Substitutions in a minibinder against a single-stranded DNA-binding protein

The target is the single-stranded DNA-binding protein from Kandleria vitulina.

Target sequence: MTRKGDEMNSVELIGYIANDFEVKELKNEGHVLSLNVAVHHYQQTSFIPVVVWNRIAVNMGKYCQKGDKIGIVGYLKQDFYTSKDGKKHSRIVVVAISVEFLTPRDADDVFDEEWEECIEEKNIEE

Starting minibinder: GNVLRLTESQYEELLDILFDFAEENDIEFATIPKGLNEETGYDAVALRFVKDGVEEYYVVEYRED

Computed backbone of the complex, before any changes:
């Protein structure tokens, strides 16, 4: 039951990351990530726009990629954007409250003490 | 940093101005909802601007009038 003036708004999805994405850092020391999640239902696929903030966004940038399976709990929100013709359009997005990473990863990956050094050094050495 | 805090009516007026400005100046503009800021009780949104391939984000907050 919601309080007076509050309405129920909840979404739960399981799907696959549909596109390459980049975590953006904001001037106010925040992080944001926008992506599409492919949600399959019988013979159809819906591409659901999802926005992810802060620590969840940073973690997705570190541990997730296009094609990975994720679970999302969030809520619906309208946002607005300029279309290619320069006109204002709206869409409904899911704002993520939590994200669960469902694609298994090799247990032999990065250790804690080597984690930060390994990421930077491997990128440089490549 | 400081976040600009508006009433909902002021936020809607700001969006109208920004969409008109963006159209006139070949600027991509979008809102990116963040949700309730639990510390302030305001709703937060990022304003995304792209001009000449340069992308910038600014956060504003708003609350029902």
């Amino acid at each position: 039951m919601t309080r007076k003036g509050d309405e129920m708004n909840s979404v739960e999805l399981i799907g696959y990351i549909a596109n390459d994405f980049e975590v953006k850092e904001l001037k106010n020391e925040g992080h944001v990530l926008s992506l599409n999640v492919a949600v399959h239902h019988y013979q159809q696929t819906s591409f659901i726009p999802v926005v992810v903030w802060n620590r969840i966004a940073v973690n997705m940038g570190k541990y997730c990629q296009k094609g990975d399976k994720i679970g999302i709990v969030g809520y619906l929100k309208q946002d607005f954007y300029t279309s290619k013709d320069g006109k204002k359009h709206s869409r409904i997005v899911v704002v993520a409250i939590s994200v669960e990473f469902l694609t298994p990863r090799d247990a032999d990956d990065v250790f804690d003490e080597e984690w930060e050094e390994c990421i930077e050094e491997k990128n440089i050495e490549e | 940093g400081n976040v600009l805090r508006l009433t909902e009516s002021q936020y809607e007026e700001l969006l109208d101005i920004l969409f008109d400005f963006a159209e006139e100046n070949d600027i991509e503009f979008a809102t990116i909802p963040k949700g309730l800021n639990e510390e302030t009780g305001y709703d937060a949104v990022a304003l995304r601007f792209v001009k000449d391939g340069v992308e910038e984000y600014y956060v504003v907050e708003y609350r029902e009038d």

Every structure and every statement about binding here comes from computation, not from experiment.

Round 1. P33H replaces a proline in the binder's second strand that lies against the target's Lys77, Asp79, Val93 and Val95, with its backbone hydrogen-bonded to Trp53. The variant scores above the starting design and becomes the parent. His33 keeps the Trp53 bond and the Lys77 contact, and now hydrogen-bonds to Asp79 through both side chain and backbone. Proline has no amide hydrogen to donate, so histidine probably gains by satisfying a carboxylate that proline could only rest against. That seems to outweigh the loss of the valine contacts and of a salt bridge from binder Glu23 to target Lys87.

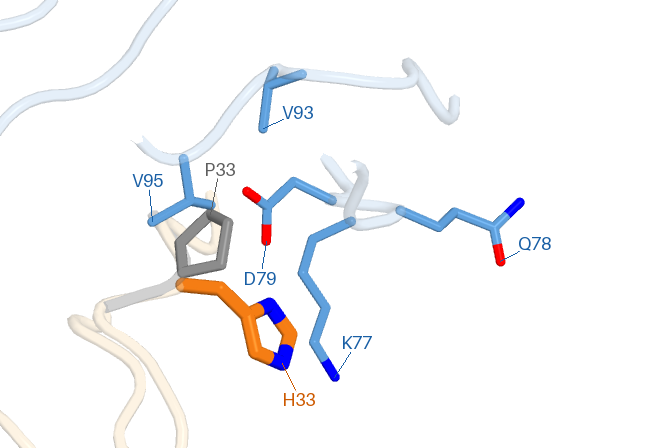
P33H with target Lys77, Asp79, Val93 and Val95; in the close-ups the old side chain is gray, the new one orange and the target's residues blue. Here and below, any dashes link polar atoms that lie close in one sampled model; some don't hold up in repeat predictions, and the text doesn't count them.

Round 2. E28Q removes the charge from a residue earlier in the same strand, which only grazes the target's Thr82. It comes out ahead in the prediction and is carried forward. Gln28 is just as marginal at the interface as the glutamate. Elsewhere, the backbone of binder Leu36 gains a hydrogen bond to target Tyr75, while binder Phe19 loses touch with Thr82. The local contacts do not explain the gain, which may be indirect.

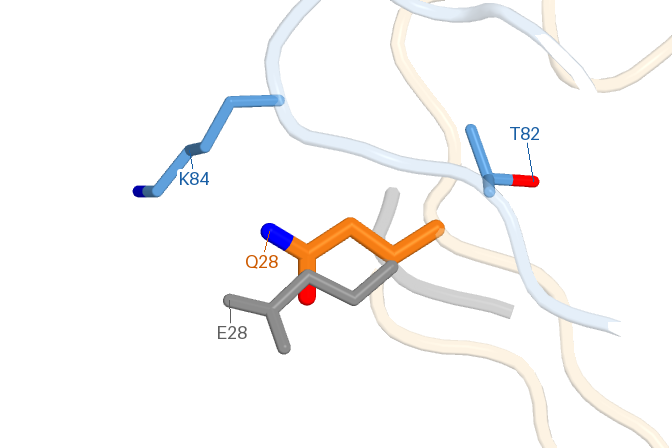
E28Q shown with the target's Thr82 and Lys84.

Round 3. K34A trims a second-strand lysine that lies against the target's Trp53 and hydrogen-bonds to the backbone of target Glu29. The result scores far below the parent. Ala34 still meets Trp53 but cannot make the hydrogen bond, and new contacts from binder Glu56 and Tyr57 to target Lys27 and Val32 do not compensate. The likely cost is the loss of a long side chain that can both cover the indole and reach a polar partner.

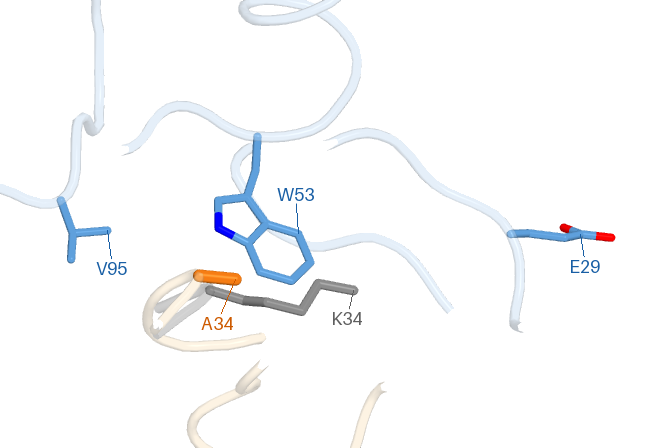
K34A alongside target Glu29, Trp53 and Val95.

Round 4. In the third strand, A46R puts a long, charged side chain in place of a methyl group that sits against the target's Trp53. This falls far behind in the prediction. The binder settles in a different position, with Arg46 only brushing target Leu26 and Trp53. I read this as a lack of room: alanine lets the binder's sheet approach the tryptophan closely, and arginine probably cannot fit without displacing it.

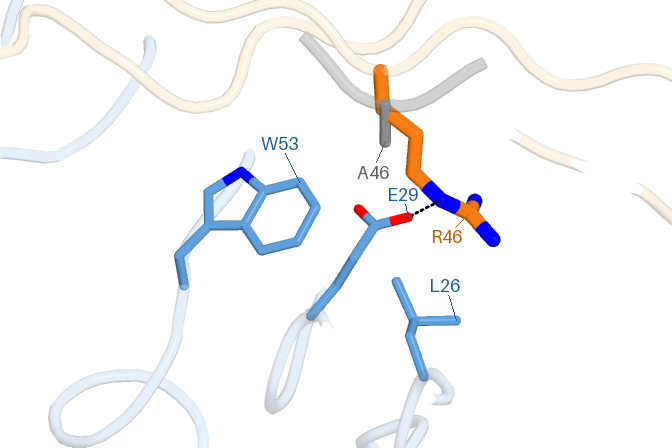
A46R with Leu26, Glu29 and Trp53 of the target.

Round 5. A30L enlarges a second-strand alanine that rests on the target's Tyr81. The variant scores well below the parent, a large drop. Leu30 still contacts Tyr81, but the binder moves on the target and its Leu36 loses the backbone bond to Tyr75. The flanking binder residues, Phe29 and Thr31, pair backbone to backbone with target Thr82 and Phe80. Such pairing fixes the spacing between strands, so extra bulk here probably strains it.

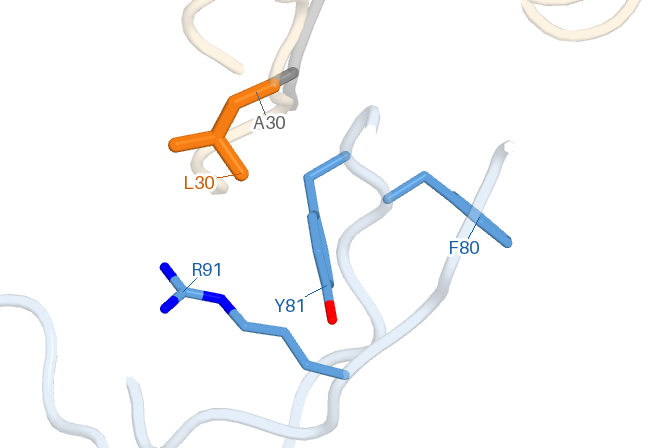
A30L and the target residues Phe80, Tyr81 and Arg91.

Round 6. A22D changes an alanine in the binder's helix that makes only glancing contact with the target's Thr82. The prediction puts it far behind the parent. Asp22 finds no lasting partner on the target, although binder Leu15 and Phe19 pick up contacts with Phe80 and Thr82. The contacts do not account for so large a loss. Aspartate is a much poorer helix former than alanine, and an unpaired charge here may also disturb the binder's own fold.

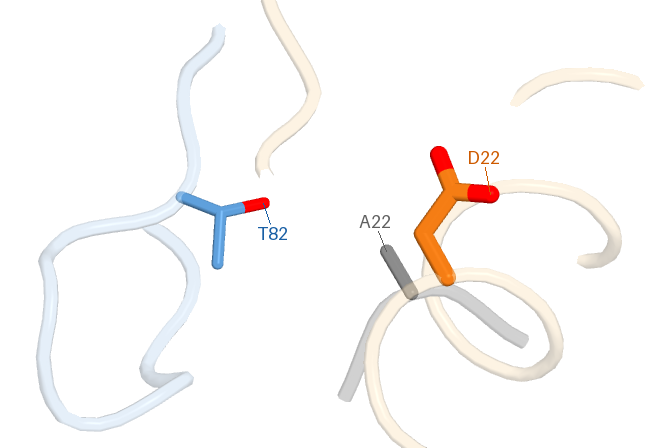
A22D with the target's Thr82.

Round 7. K34E reverses the charge of the binder lysine that covers target Trp53 and bonds to the backbone of target Glu29. It scores below the parent, though less severely than alanine does. Glu34 stays against Trp53, hydrogen-bonds to target Asn54 and takes up a backbone bond to Tyr75, while binder Leu36 loses its own. Both replacements give up the link to Glu29, which suggests that lysine suits this acidic neighbor. Glutamate's length and new bonds may recover part of the loss.

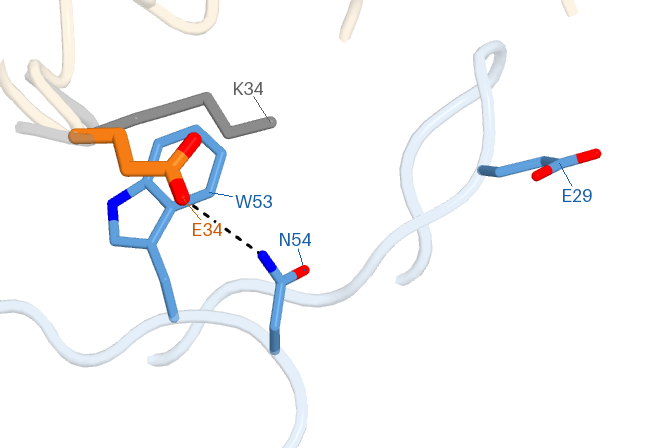
K34E shown with target Glu29, Trp53 and Asn54.

Round 8. L36K introduces a charge farther along the second strand, where the leucine's backbone hydrogen-bonds to the target's Tyr75. The variant comes out far behind in the prediction. Lys36 loses that bond and is left skimming the tyrosine, and contacts gained by binder Phe19, Glu56 and Tyr57 do not rescue it. Although the bond belongs to the main chain, a hydrophobic side chain may be what holds this stretch in position to make it.

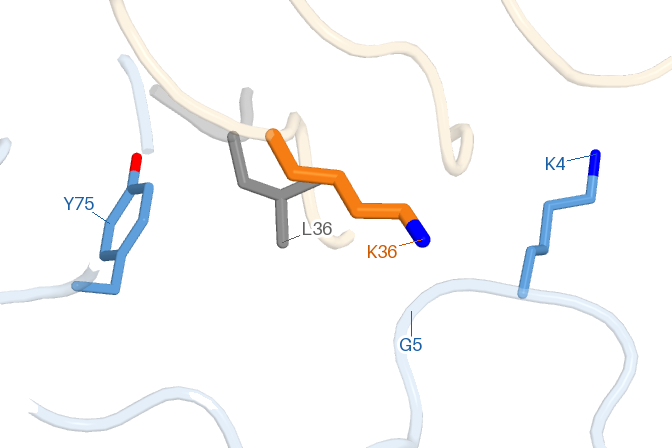
L36K with Lys4, Gly5 and Tyr75 of the target.

Round 9. F19Y adds a hydroxyl to the helix phenylalanine that nestles against the target's Phe80, Tyr81 and Lys88. It scores far below the parent. Tyr19 leaves the aromatic residues, lies against Thr82, Lys87 and Lys88, and hydrogen-bonds to the backbone of Gly86 and Lys88. Binder Leu36 also loses its bond to Tyr75. The hydroxyl appears to draw the ring out of its nonpolar seat, and the new hydrogen bonds, which must compete with water, are probably a poor exchange.

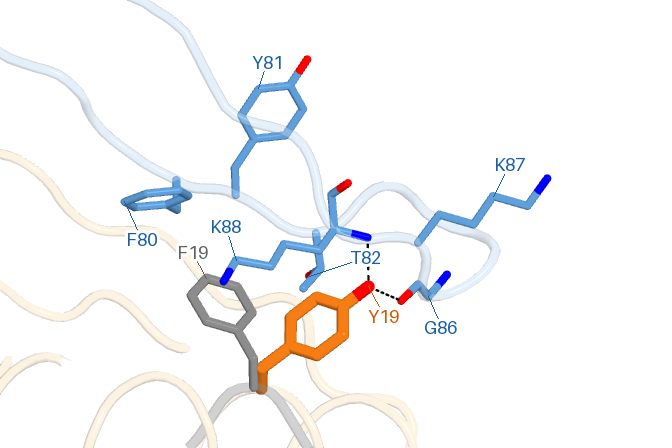
F19Y among target Phe80, Tyr81, Thr82, Gly86, Lys87 and Lys88.

Round 10. L36F puts an aromatic ring on the binder residue whose backbone bonds to the target's Tyr75. This comes out ahead in the prediction and becomes the new parent, keeping His33 and Gln28. Phe36 preserves the backbone bond, and binder Lys34 now adds a salt bridge to target Glu29. The ring itself makes no clear new contact with the target. With leucine and phenylalanine both doing better than lysine, a plausible reading is that hydrophobic bulk steadies this part of the strand.

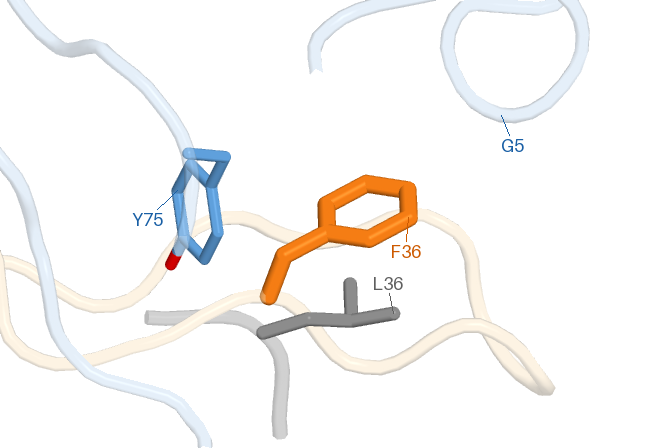
L36F beside the target's Gly5 and Tyr75.

Round 11. A44P alters a third-strand alanine that has no consistent contact with the target. The variant scores far below the parent. Pro44 comes just within reach of target Trp53, but the binder is repositioned. Its Lys34 loses both the hydrogen bond and the salt bridge to target Glu29, and its Val59 moves from Glu29 to Leu26. Proline restricts the backbone and removes an amide hydrogen, so it probably distorts the sheet that presents these side chains.

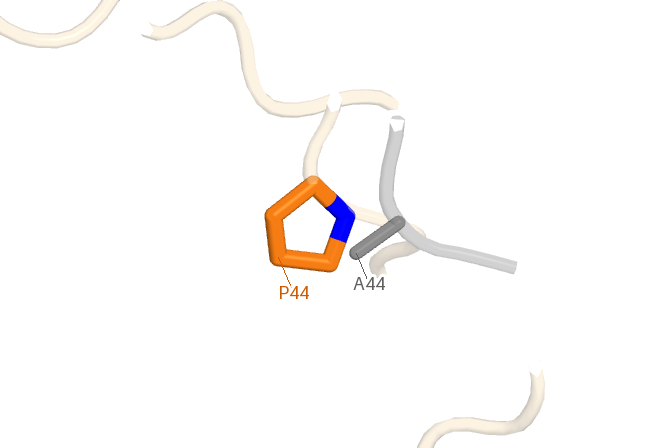
A44P, with no target residue near enough to be drawn.

Round 12. Y57R replaces a tyrosine in the binder's fourth strand that leans on the target's Leu26. In the prediction it trails the parent by a wide margin. Arg57 still reaches Leu26, but brings its positive charge near target Lys24, and binder Lys34 loses its hydrogen bond to the Glu29 backbone. Repulsion is the likely explanation, since a neutral ring can cover the leucine without opposing the nearby lysine.

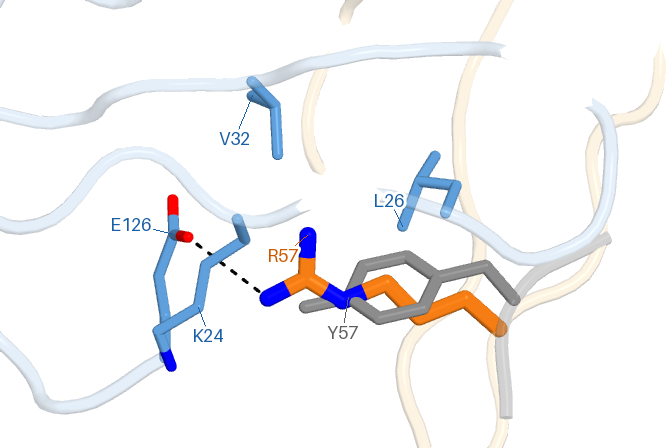
Y57R with target Lys24, Leu26, Val32 and Glu126.

Round 13. I32Q swaps an amide for the second-strand isoleucine that fits against the target's Val51 and Trp53. It scores below the parent. Gln32 keeps the Val51 contact and hydrogen-bonds to target Ser34, but no longer engages Trp53. As at position 19, nonpolar contact with an aromatic residue seems to be worth more than the hydrogen bond that replaces it. Isoleucine's branched side chain also favors a strand.

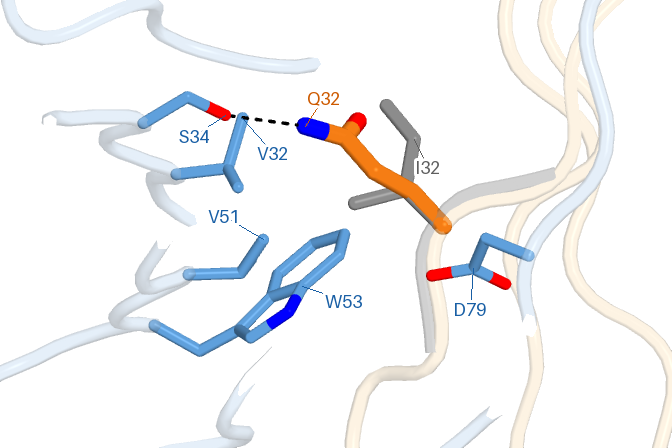
I32Q with the target's Val32, Ser34, Val51, Trp53 and Asp79.

Round 14. I27M exchanges one hydrophobic residue for another in a binder loop that has only slight contact with the target's Thr82. It scores level with the parent, which is retained. Met27 is equally peripheral. Binder Phe36 gains contact with target Tyr75, while binder Lys34 and Val59 lose their contacts with Glu29. These changes may offset each other, but they also warn against treating the Glu29 contacts as indispensable.

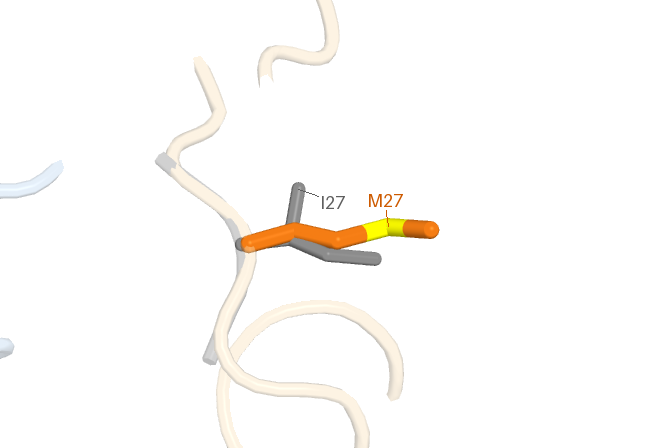
I27M, where no target residue lies close enough to appear.

Round 15. E64D shortens an acidic residue near the binder's C-terminus that just brushes the target's Lys4. The prediction leaves it about even with the parent, and it is not carried forward. Asp64 has no persistent contact with the target. The charge is conserved, and the glutamate was probably contributing too little for its length to matter.

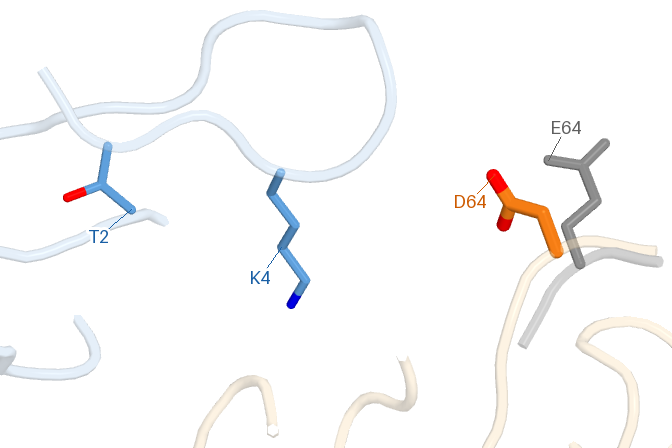
E64D shown with Thr2 and Lys4 of the target.

Round 16. H33M replaces the binder histidine that lies against target Lys77, hydrogen-bonds to Asp79 through its side chain, and bonds to Trp53 and Asp79 through its backbone. The variant scores far below the parent. The binder can no longer be placed reliably on the target, so there are no new contacts to interpret. Proline supported a complex without a polar side chain, so losing the Asp79 bond is unlikely to be the whole reason. Methionine may fail because it offers neither histidine's hydrogen bonding nor proline's compact rigidity.

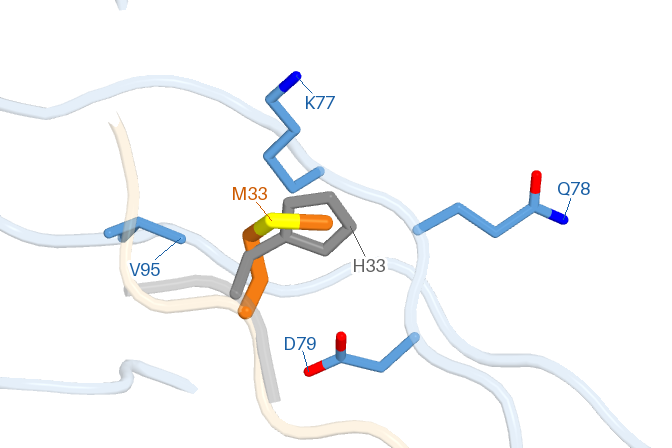
H33M with target Lys77, Gln78, Asp79 and Val95.

The best design overall is the one from round 10, carrying P33H, E28Q and L36F. It scores far above the starting design, and its interface is predicted with confidence.

Final minibinder: GNVLRLTESQYEELLDILFDFAEENDIQFATIHKGFNEETGYDAVALRFVKDGVEEYYVVEYRED

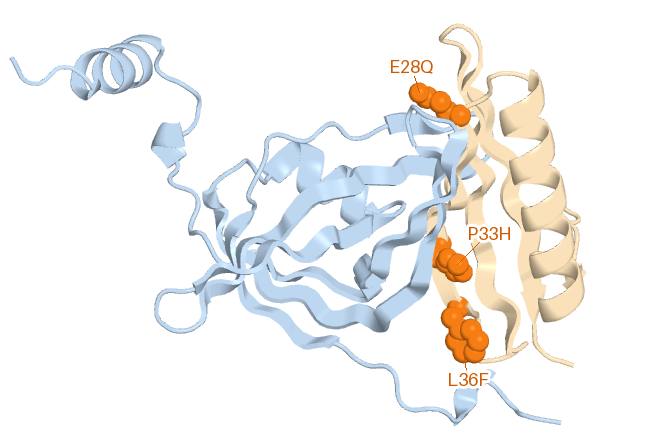
The final complex, with the target in pale blue, the binder in pale orange and the side chains that differ from the start as orange spheres.

The predictions favor a binder whose second strand pairs with the target's strand at Phe80 and Thr82, through binder Phe29 and Thr31, with a small alanine at position 30 against Tyr81. Along that strand they favor hydrophobic Ile32 on target Val51 and Trp53, hydrogen-bonding His33 at Asp79, and long, basic Lys34 between Trp53 and Glu29. Position 36, by target Tyr75, does best with a large hydrophobic residue. Glutamine is preferred to glutamate at 28, for reasons the contacts leave open.

Around this strand, the models favor Phe19 against the target's Phe80 and Tyr81, a small Ala46 against Trp53, and neutral, aromatic Tyr57 on Leu26. Binder Asp43 and Glu55 form salt bridges with target Lys77 and Lys24, though neither was varied, and positions 27 and 64 tolerate conservative changes. The predictions argue against bulk at 30 and 46, added polarity at 19 and 32, methionine at 33, alanine or glutamate at 34, and positive charge at 36 or 57. They also disfavor aspartate at 22 and proline at 44, which hardly meet the target but probably affect the fold that holds the interface together.